The target, an IPExxxVDY family protein from Flavobacteriaceae: MALHKIDFDEFLDDSFGLIAIHCSLEDYRLAYLINMELDLRLKRQDLDLDYKYNAASYSIYEWVCNKEYTTWNLISNVCKREGDMLYSTGSLFENPQQTTKTFHLIPDMPKVDYFLKITSDLYHKRERLYISQLQNIPQIIACYQVDIEKIKNIDHLIF

The starting design, a 93-residue minibinder with three helices: RRRRRRSRRSRRRAARIRRLRPQARREARRATTSRELFALIREYLREIDRILGGRSLDELSRAELFQVKQVLRALKYLRREYEKEERRAARRQ

Predicted structure:
């Protein structure tokens, strides 16, 4: 409780930038290209982002750059599940055509494939550089900054 | 006072703290009660106490401030998980 004398809210509340990425590659291929172009060391984390209520999970990559006091995360926005979780309450052809269900980490932005989260005091000064570097990757169809104050499910990005 | 290579110890701490956020997610996933989540929060608060060592934030180096920020992010995550579990328990009533 003594540690709450420090104004943690001021210290933490303005802490990250977010870039939306439209790219059809698998997560590990995109992570490799981003590592090469931006000189990062993103590594797949052992534990995906998940939610207990729908069993959706989203890959997360991370690199903590101690030299620049910056934490990088590449996060999947899309989870596709094959016809599991069907139950006695459903019909015998609960999904007669395709049993694939699509879930999104940020449901308000269903067309985004990945987010790059950048936790750094210097993000505002370097945002345009990062977007320019990402645009050098031909497999990225589009990328742009996201205004995190407009995201309804921002708590899905607190990890 | 600064006879020794304090940077070596700071680097070992940085490596440990860098792993705290993935560890917090793992530990929170295993927790089944808000009491367990609160115990985790207390552990991470003690980590901040260790970094501070009785100093204020303005006495910390940039590397130490970065370490504190990483622990604070784990705490923010754990606090959100605690609040979710409290709401879930309240709805069961």
């Amino acid at each position: 409780m003594a540690l709450h004398k420090i104004d943690f809210d001021e210290f933490l509340d303005d802490s990250f930038g977010l870039i939306a990425i439209h790219c059809s590659l698998e997560d590990y291929r995109l992570a490799y290209l981003i590592n090469m172009e931006l000189d990062l060391r993103l590594k797949r984390q052992d534990l995906d982002l998940d939610y207990k209520y729908n069993a959706a999970s989203y890959s997360i990559y991370e690199w903590v750059c101690n030299k620049e006091y910056t934490t990088w995360n590449l996060i999947s926005n899309v989870c596709k599940r094959e016809g599991d979780m069907l139950y006695s309450t459903g019909s015998l052809f609960e999904n007669p055509q395709q049993t694939t269900k699509t879930f999104h980490l940020i449901p308000d932005m269903p067309k985004v494939d990945y987010f790059l989260k950048i936790t750094s005091d210097l993000y505002h000064k370097r945002e345009r550089l990062y977007i320019s570097q990402l645009q050098n990757i031909p497999q990225i169809i589009a990328c742009y900054q996201v205004d995190i104050e407009k995201i309804k499910n921002i708590d899905h990005l607190i990890f | 006072r600064r006879r020794r290579r304090r940077s070596r110890r700071s680097r070992r701490r940085a490596a440990r703290i860098r792993r705290l956020r993935p560890q917090a997610r793992r530990e929170a996933r295993r927790a089944t009660t808000s009491r367990e989540l609160f115990a985790l929060i207390r552990e991470y608060l003690r980590e901040i106490d260790r970094i501070l060592g009785g100093r204020s934030l303005d006495e910390l180096s940039r590397a130490e401030l970065f370490q504190v920020k990483q622990v604070l992010r784990a705490l923010k995550y754990l606090r959100r998980e605690y609040e979710k579990e409290e709401r879930r328990a309240a709805r069961r009533q």

The site on the target combines hydrophobic patches with acidic residues. Binder helix 1 lies against the target's L47–D50 loop and strand residues E62 and V64. Helices 2 and 3 meet the target's helical patch of F8, F11 and L12, and helix 3 also reaches target Y69, D121 and the C-terminal stretch around I158.

All structures and outcomes here are computed predictions, with no experimental test behind them. Each trial mutates the best binder so far, called the reference, and is compared with it.

## Trial 1

R21N and R80N replace binder arginines that form salt bridges with target E62 and D155, while Q70S shortens a residue grazing target V64 and N66. The variant falls far behind the starting design in the prediction. Binder N21 now hydrogen-bonds to the backbone of target F159, but both bridges are gone, a plausible cost on this acidic surface.

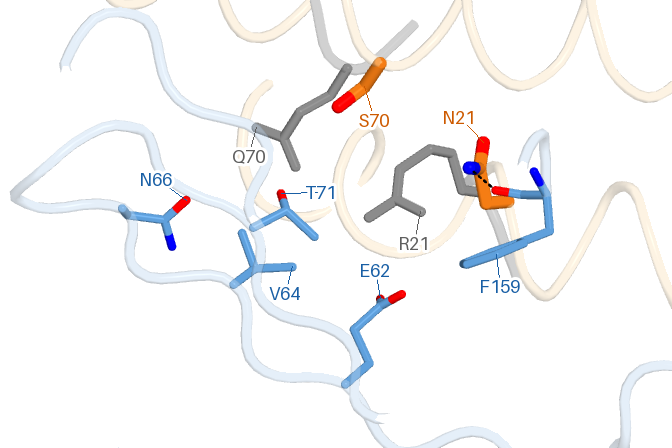
R21N and Q70S near target E62, V64, N66 and F159, with old side chains gray, new ones orange and target residues blue. These views use one predicted model apiece and draw its polar contacts as dashes; only those that persist from model to model count as bonds in the text.

## Trial 2

Binder R25 hydrogen-bonds to the backbone of target L47, F66 rests on target V64, N66, Y69 and T70, and R80 pairs with target D155. With R25H, F66M and R80K, the design is expected to be a much weaker binder. No reliable pose emerges, so the loss cannot be traced to particular contacts.

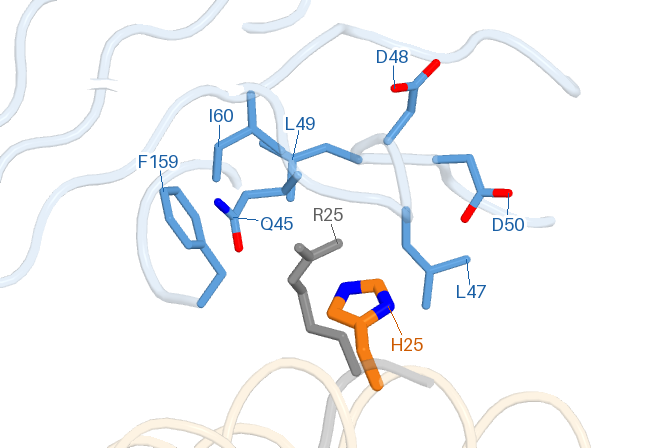
R25H with target L47, L49 and F159.

## Trial 3

F66L, R73M and R80W all alter helix 3, where the original residues touch the target's Y69 patch, L12 and T119, and D155 and I158, respectively. The variant underperforms badly in silico, and its placement is uncertain. Losing an aromatic ring at one position and positive charge at two others may both contribute.

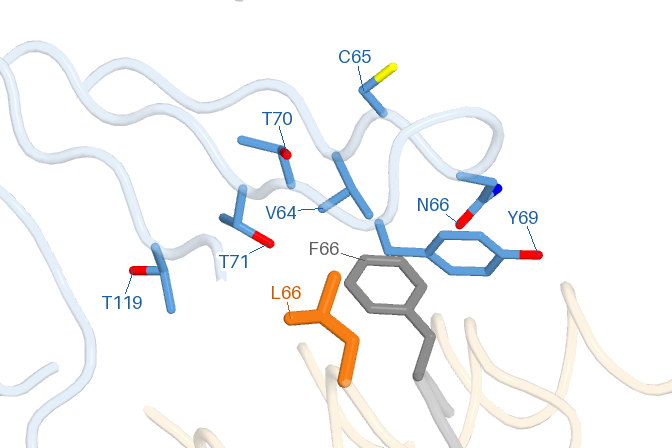
F66L with target V64, N66, Y69 and T70.

## Trial 4

R25K changes the arginine on the target's L47 loop, L45M a residue skimming target L3 and H4, and R62D an arginine lying on target Y69. The modelled interaction gets much weaker, leaving no dependable pose. Lysine may be unable to copy arginine's hydrogen bonding, or the aspartate may suit this acidic target poorly.

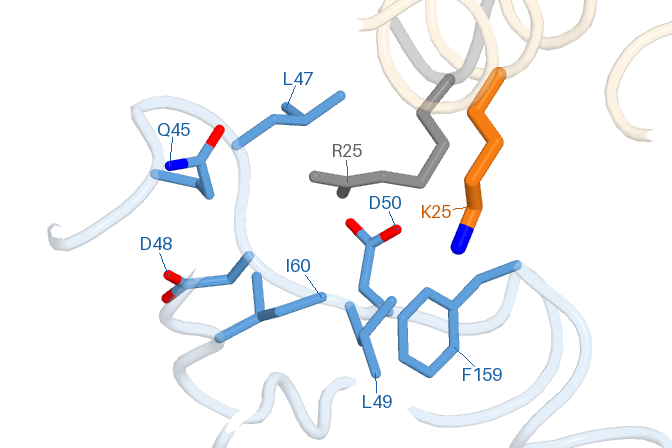
R25K with target L47, D48, L49 and F159.

## Trial 5

R21K, L65R and K76R change residues contacting target E62, F11 and I158, respectively. Predicted binding is about the same, and the reference stays. In a shifted pose, binder K21 keeps the E62 bridge, while R76 meets target F8 and L12 and pairs with D9 and D14. These gains may offset looser contact with target F11 and the L47 loop.

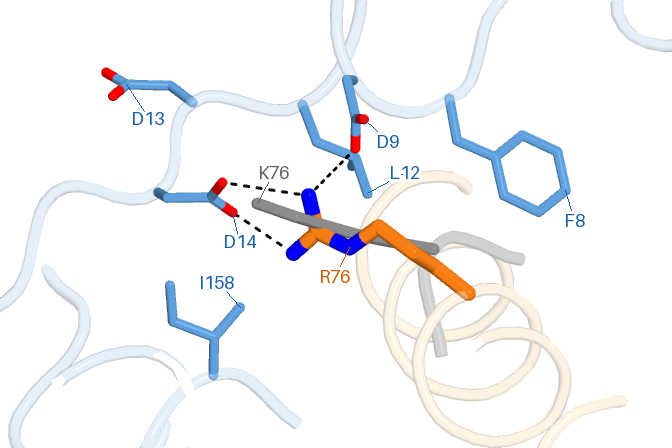
K76R with target F8, D9, L12 and D14.

## Trial 6

R21Y and R80E replace the partners of target E62 and D155, and R62M changes a contact with target Y69. This is a poorer predicted binder. The pose shifts, with binder Y21 hydrogen-bonding to target E62 and binder M62 touching target Y69 and L122. Binder E80 lands near target D9, so repulsion probably adds to the loss of the original bridges.

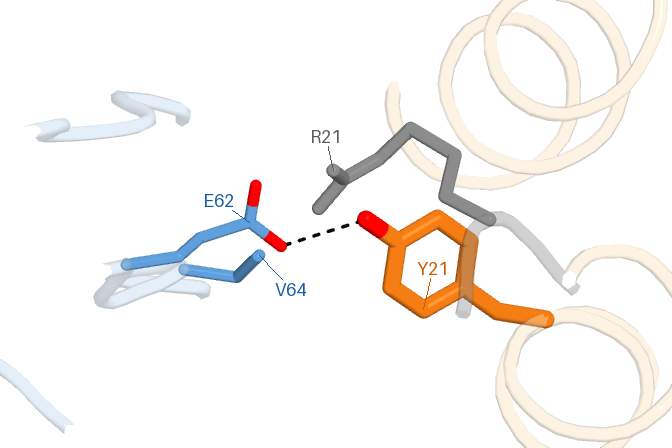
R21Y near target E62 and V64, with the old binder laid onto the new pose.

## Trial 7

R21N again replaces the partner of target E62, now with A63G at the edge of target Y69 and L65W on target F11. The design underperforms in silico. The tryptophan still covers F11, but binder N21 only brushes target F159. The missing bridge is a likely cause, though glycine may also loosen helix 3.

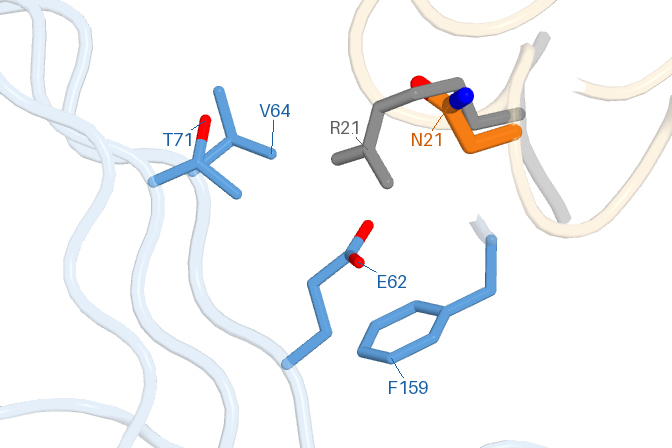
R21N with target E62, V64, T71 and F159.

## Trial 8

R25L changes the residue bonded to the target's L47 backbone, A63R one grazing target Y69, and Y77H one resting on target I158 and F159. The modelled interaction becomes far weaker. The binder shifts, its L25 finds no lasting partner, and its H77 moves to target Y51. Leucine has no side-chain hydrogen-bond donor, which may help release the loop.

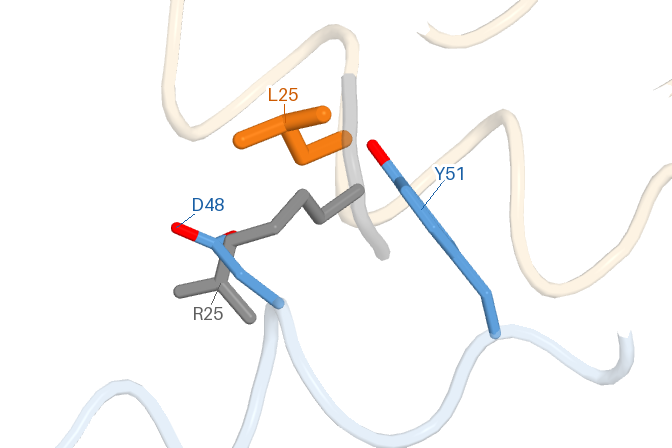
R25L near target D48 and Y51, with the old binder laid onto the new pose.

## Trial 9

L52K and A63P alter residues in marginal contact with target I6 and Y69, and L75V one without a steady partner. The variant outperforms the starting design in silico and becomes the reference, carrying all three mutations forward. Binder P63 sits against target Y69, and binder F38 and I41 gain contact with target L3. Proline is often accommodated near a helix start and fits well against aromatic rings, but its contribution is not isolated.

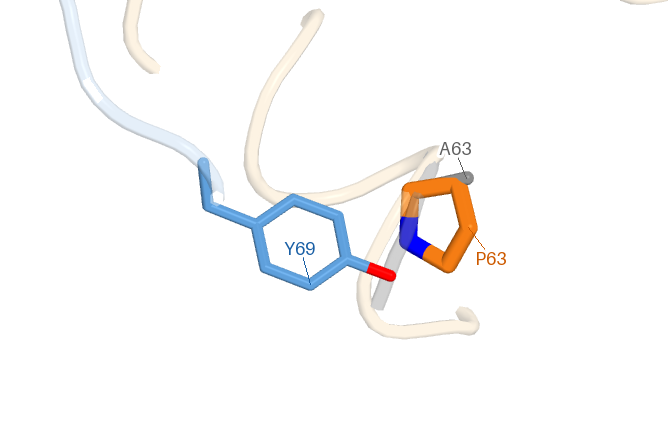
A63P beside target Y69.

## Trial 10

K69A shortens a lysine loosely near target L12, D13 and D121. K76R and Y82L change contacts with target I158 and L3. The result is a much poorer predicted binder. Binder A69 touches target F11 and D121, and R76 keeps target I158, but binder L82 and I41 both lose target L3. That loss, or the missing charge near D121, could be responsible.

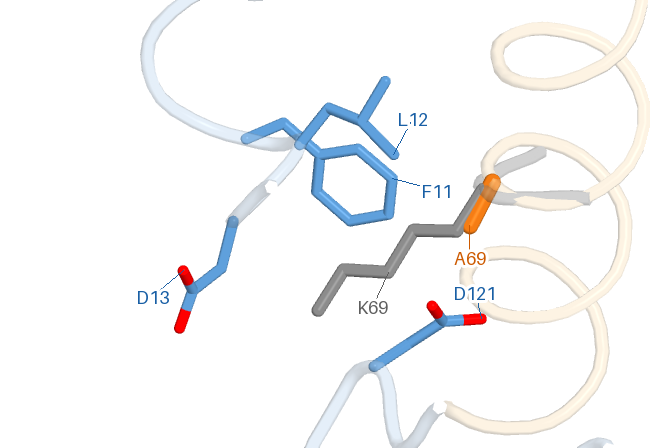
K69A with target F11, L12, D13 and D121.

## Trial 11

K76R returns at the contact with target I158, joined by R18Q on target V64 and R3S outside the interface. The prediction is essentially level, and the reference stands. Both contacts survive, and binder R76 adds target L12. This suggests that K69A or Y82L accounts for the previous drop.

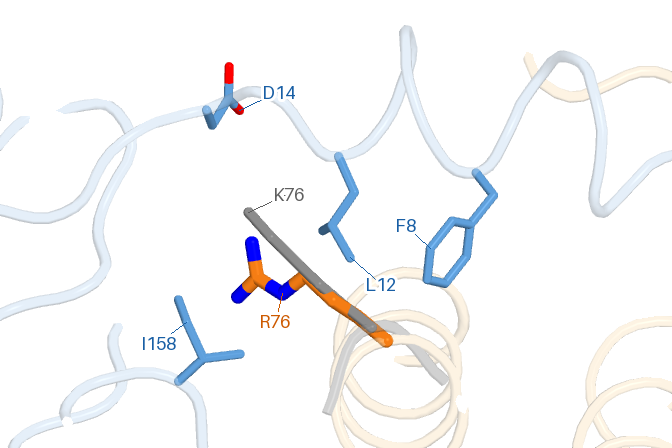
K76R with target F8, L12, D14 and I158.

## Trial 12

A15E changes a residue with no steady contact, L72A trims a leucine on target F8 and L12, and R79K replaces the salt-bridge partner of target D9. The design comes out ahead in the prediction, and all three enter the reference. Binder A72 and K52 now touch target F11, while binder K79 lies along target L3 and F8. A smaller side chain at binder position 72 may let this hydrophobic patch settle more closely.

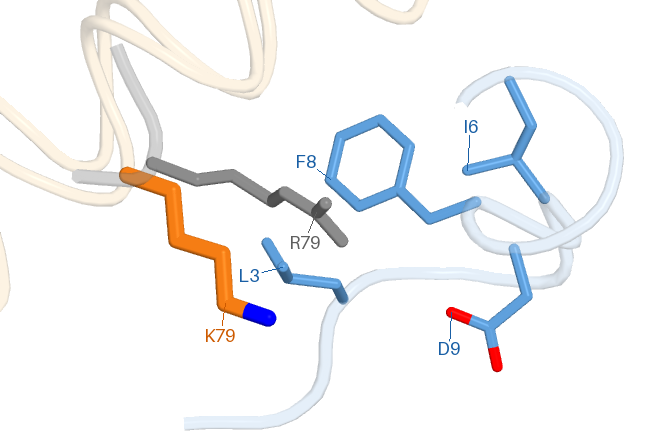
R79K with target L3, I6, F8 and D9.

## Trial 13

R29H replaces an arginine that touches target L47, bonds to the D48 backbone and pairs with D50. L45R changes a contact with target I6, and R35A lies off the interface. Expected binding hardly changes, so none is kept. Binder H29 retains only target L47, and binder R45 reaches target F8. The lost polar contacts seem dispensable, or are compensated.

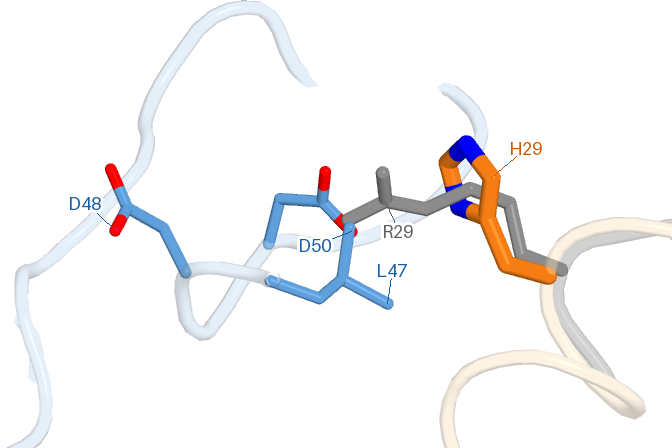
R29H with target L47, D48 and D50.

## Trial 14

P22E alters a residue skimming target Q45, V68W enlarges one on target F11, and K69V replaces a lysine now paired with target D121. The variant trails far behind in the prediction. Binder W68 stays on target F11, but binder V69 has no stable partner. Binder E22 bonds to the backbone of target D46 and L47 while approaching D46's negative charge. Repulsion and the lost bridge are both plausible causes.

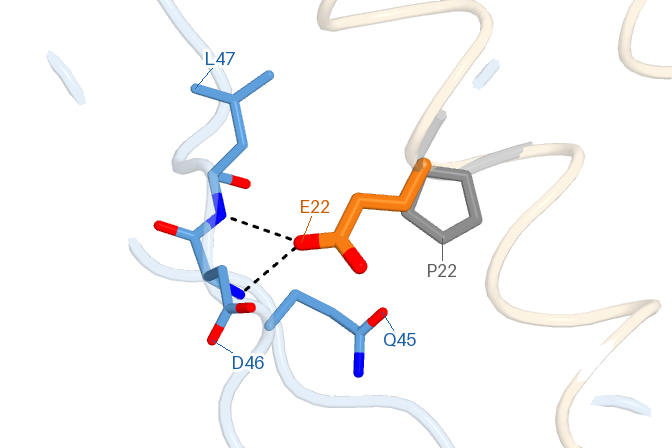
P22E with target Q45, D46 and L47.

## Trial 15

R29Q changes the arginine on the target's L47–D50 loop, K76F a lysine on target L12 and I158, and K84M one grazing target Y51. A weaker binder is expected. Binder F76 contacts target F8, F11 and L12, and binder M84 meets target Y53, but binder Q29 and R25 both loosen from the loop. The added hydrophobic contact apparently fails to make up for this.

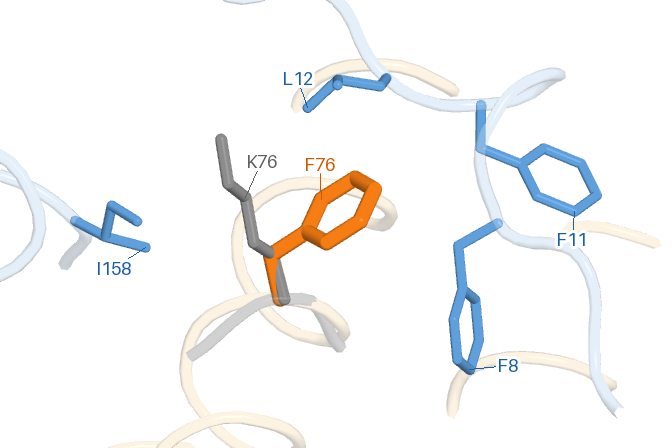
K76F with target F8, F11, L12 and I158.

## Trial 16

R29H and L45R again change contacts with the target's L47–D50 loop and I6, this time with R92A outside the interface. The variant ties in silico and is not kept. Binder H29 holds target L47, and binder R45 touches target F8 and pairs with D9. Lost packing on target L3, F11 and L12 may cancel that gain.

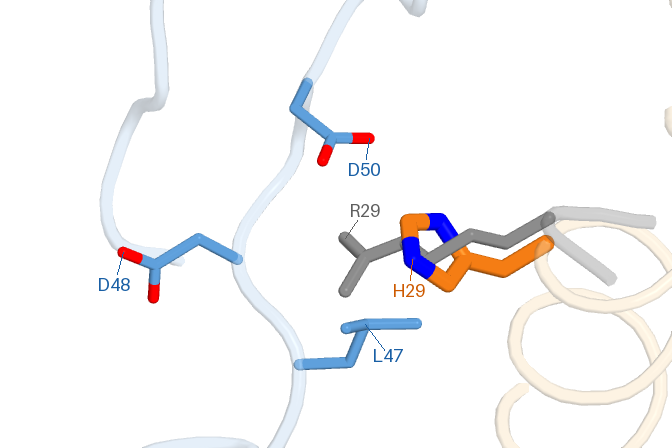
R29H beside target loop residues L47, D48 and D50.

## The final design and what the target favors

The best predicted binder comes from trial 12 and carries A15E, L52K, A63P, L72A, L75V and R79K: RRRRRRSRRSRRRAERIRRLRPQARREARRATTSRELFALIREYLREIDRIKGGRSLDELSRPELFQVKQVARAVKYLKREYEKEERRAARRQ

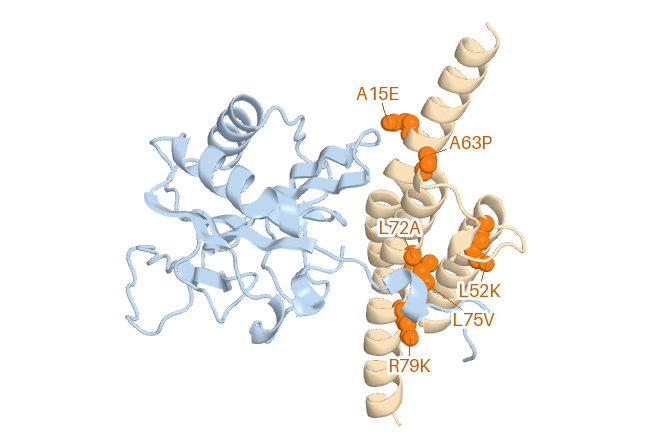
The final complex, with the target pale blue, the binder pale orange and side chains that differ from the start as orange spheres.

Because mutations always come in groups, preferences at single positions are inferences. The predictions favor positive binder side chains facing the target's acids: arginine or lysine at 21 for E62, lysine at 69 for D121, and arginine at 73 and 80 for D14 and D155. They also favor binder R25 on the target's L47 backbone and binder F66 on the patch around target V64 and Y69. Every variant replacing either falls far behind.

Both improvements include compact side chains at the interface: binder P63 against target Y69, and binder A72 and V75 against target F11 and F8. Binder K52 and K79 add packing on the same N-terminal patch. There is some freedom at binder positions 18, 29, 45 and 76, which accept glutamine, histidine, arginine and arginine, respectively, in the combinations that tie.

The predictions disfavor acidic binder residues near target D9 or D46, and removing the charges that face target E62 and D121. Adding a large aromatic side chain does not rescue any variant that gives up such polar contacts.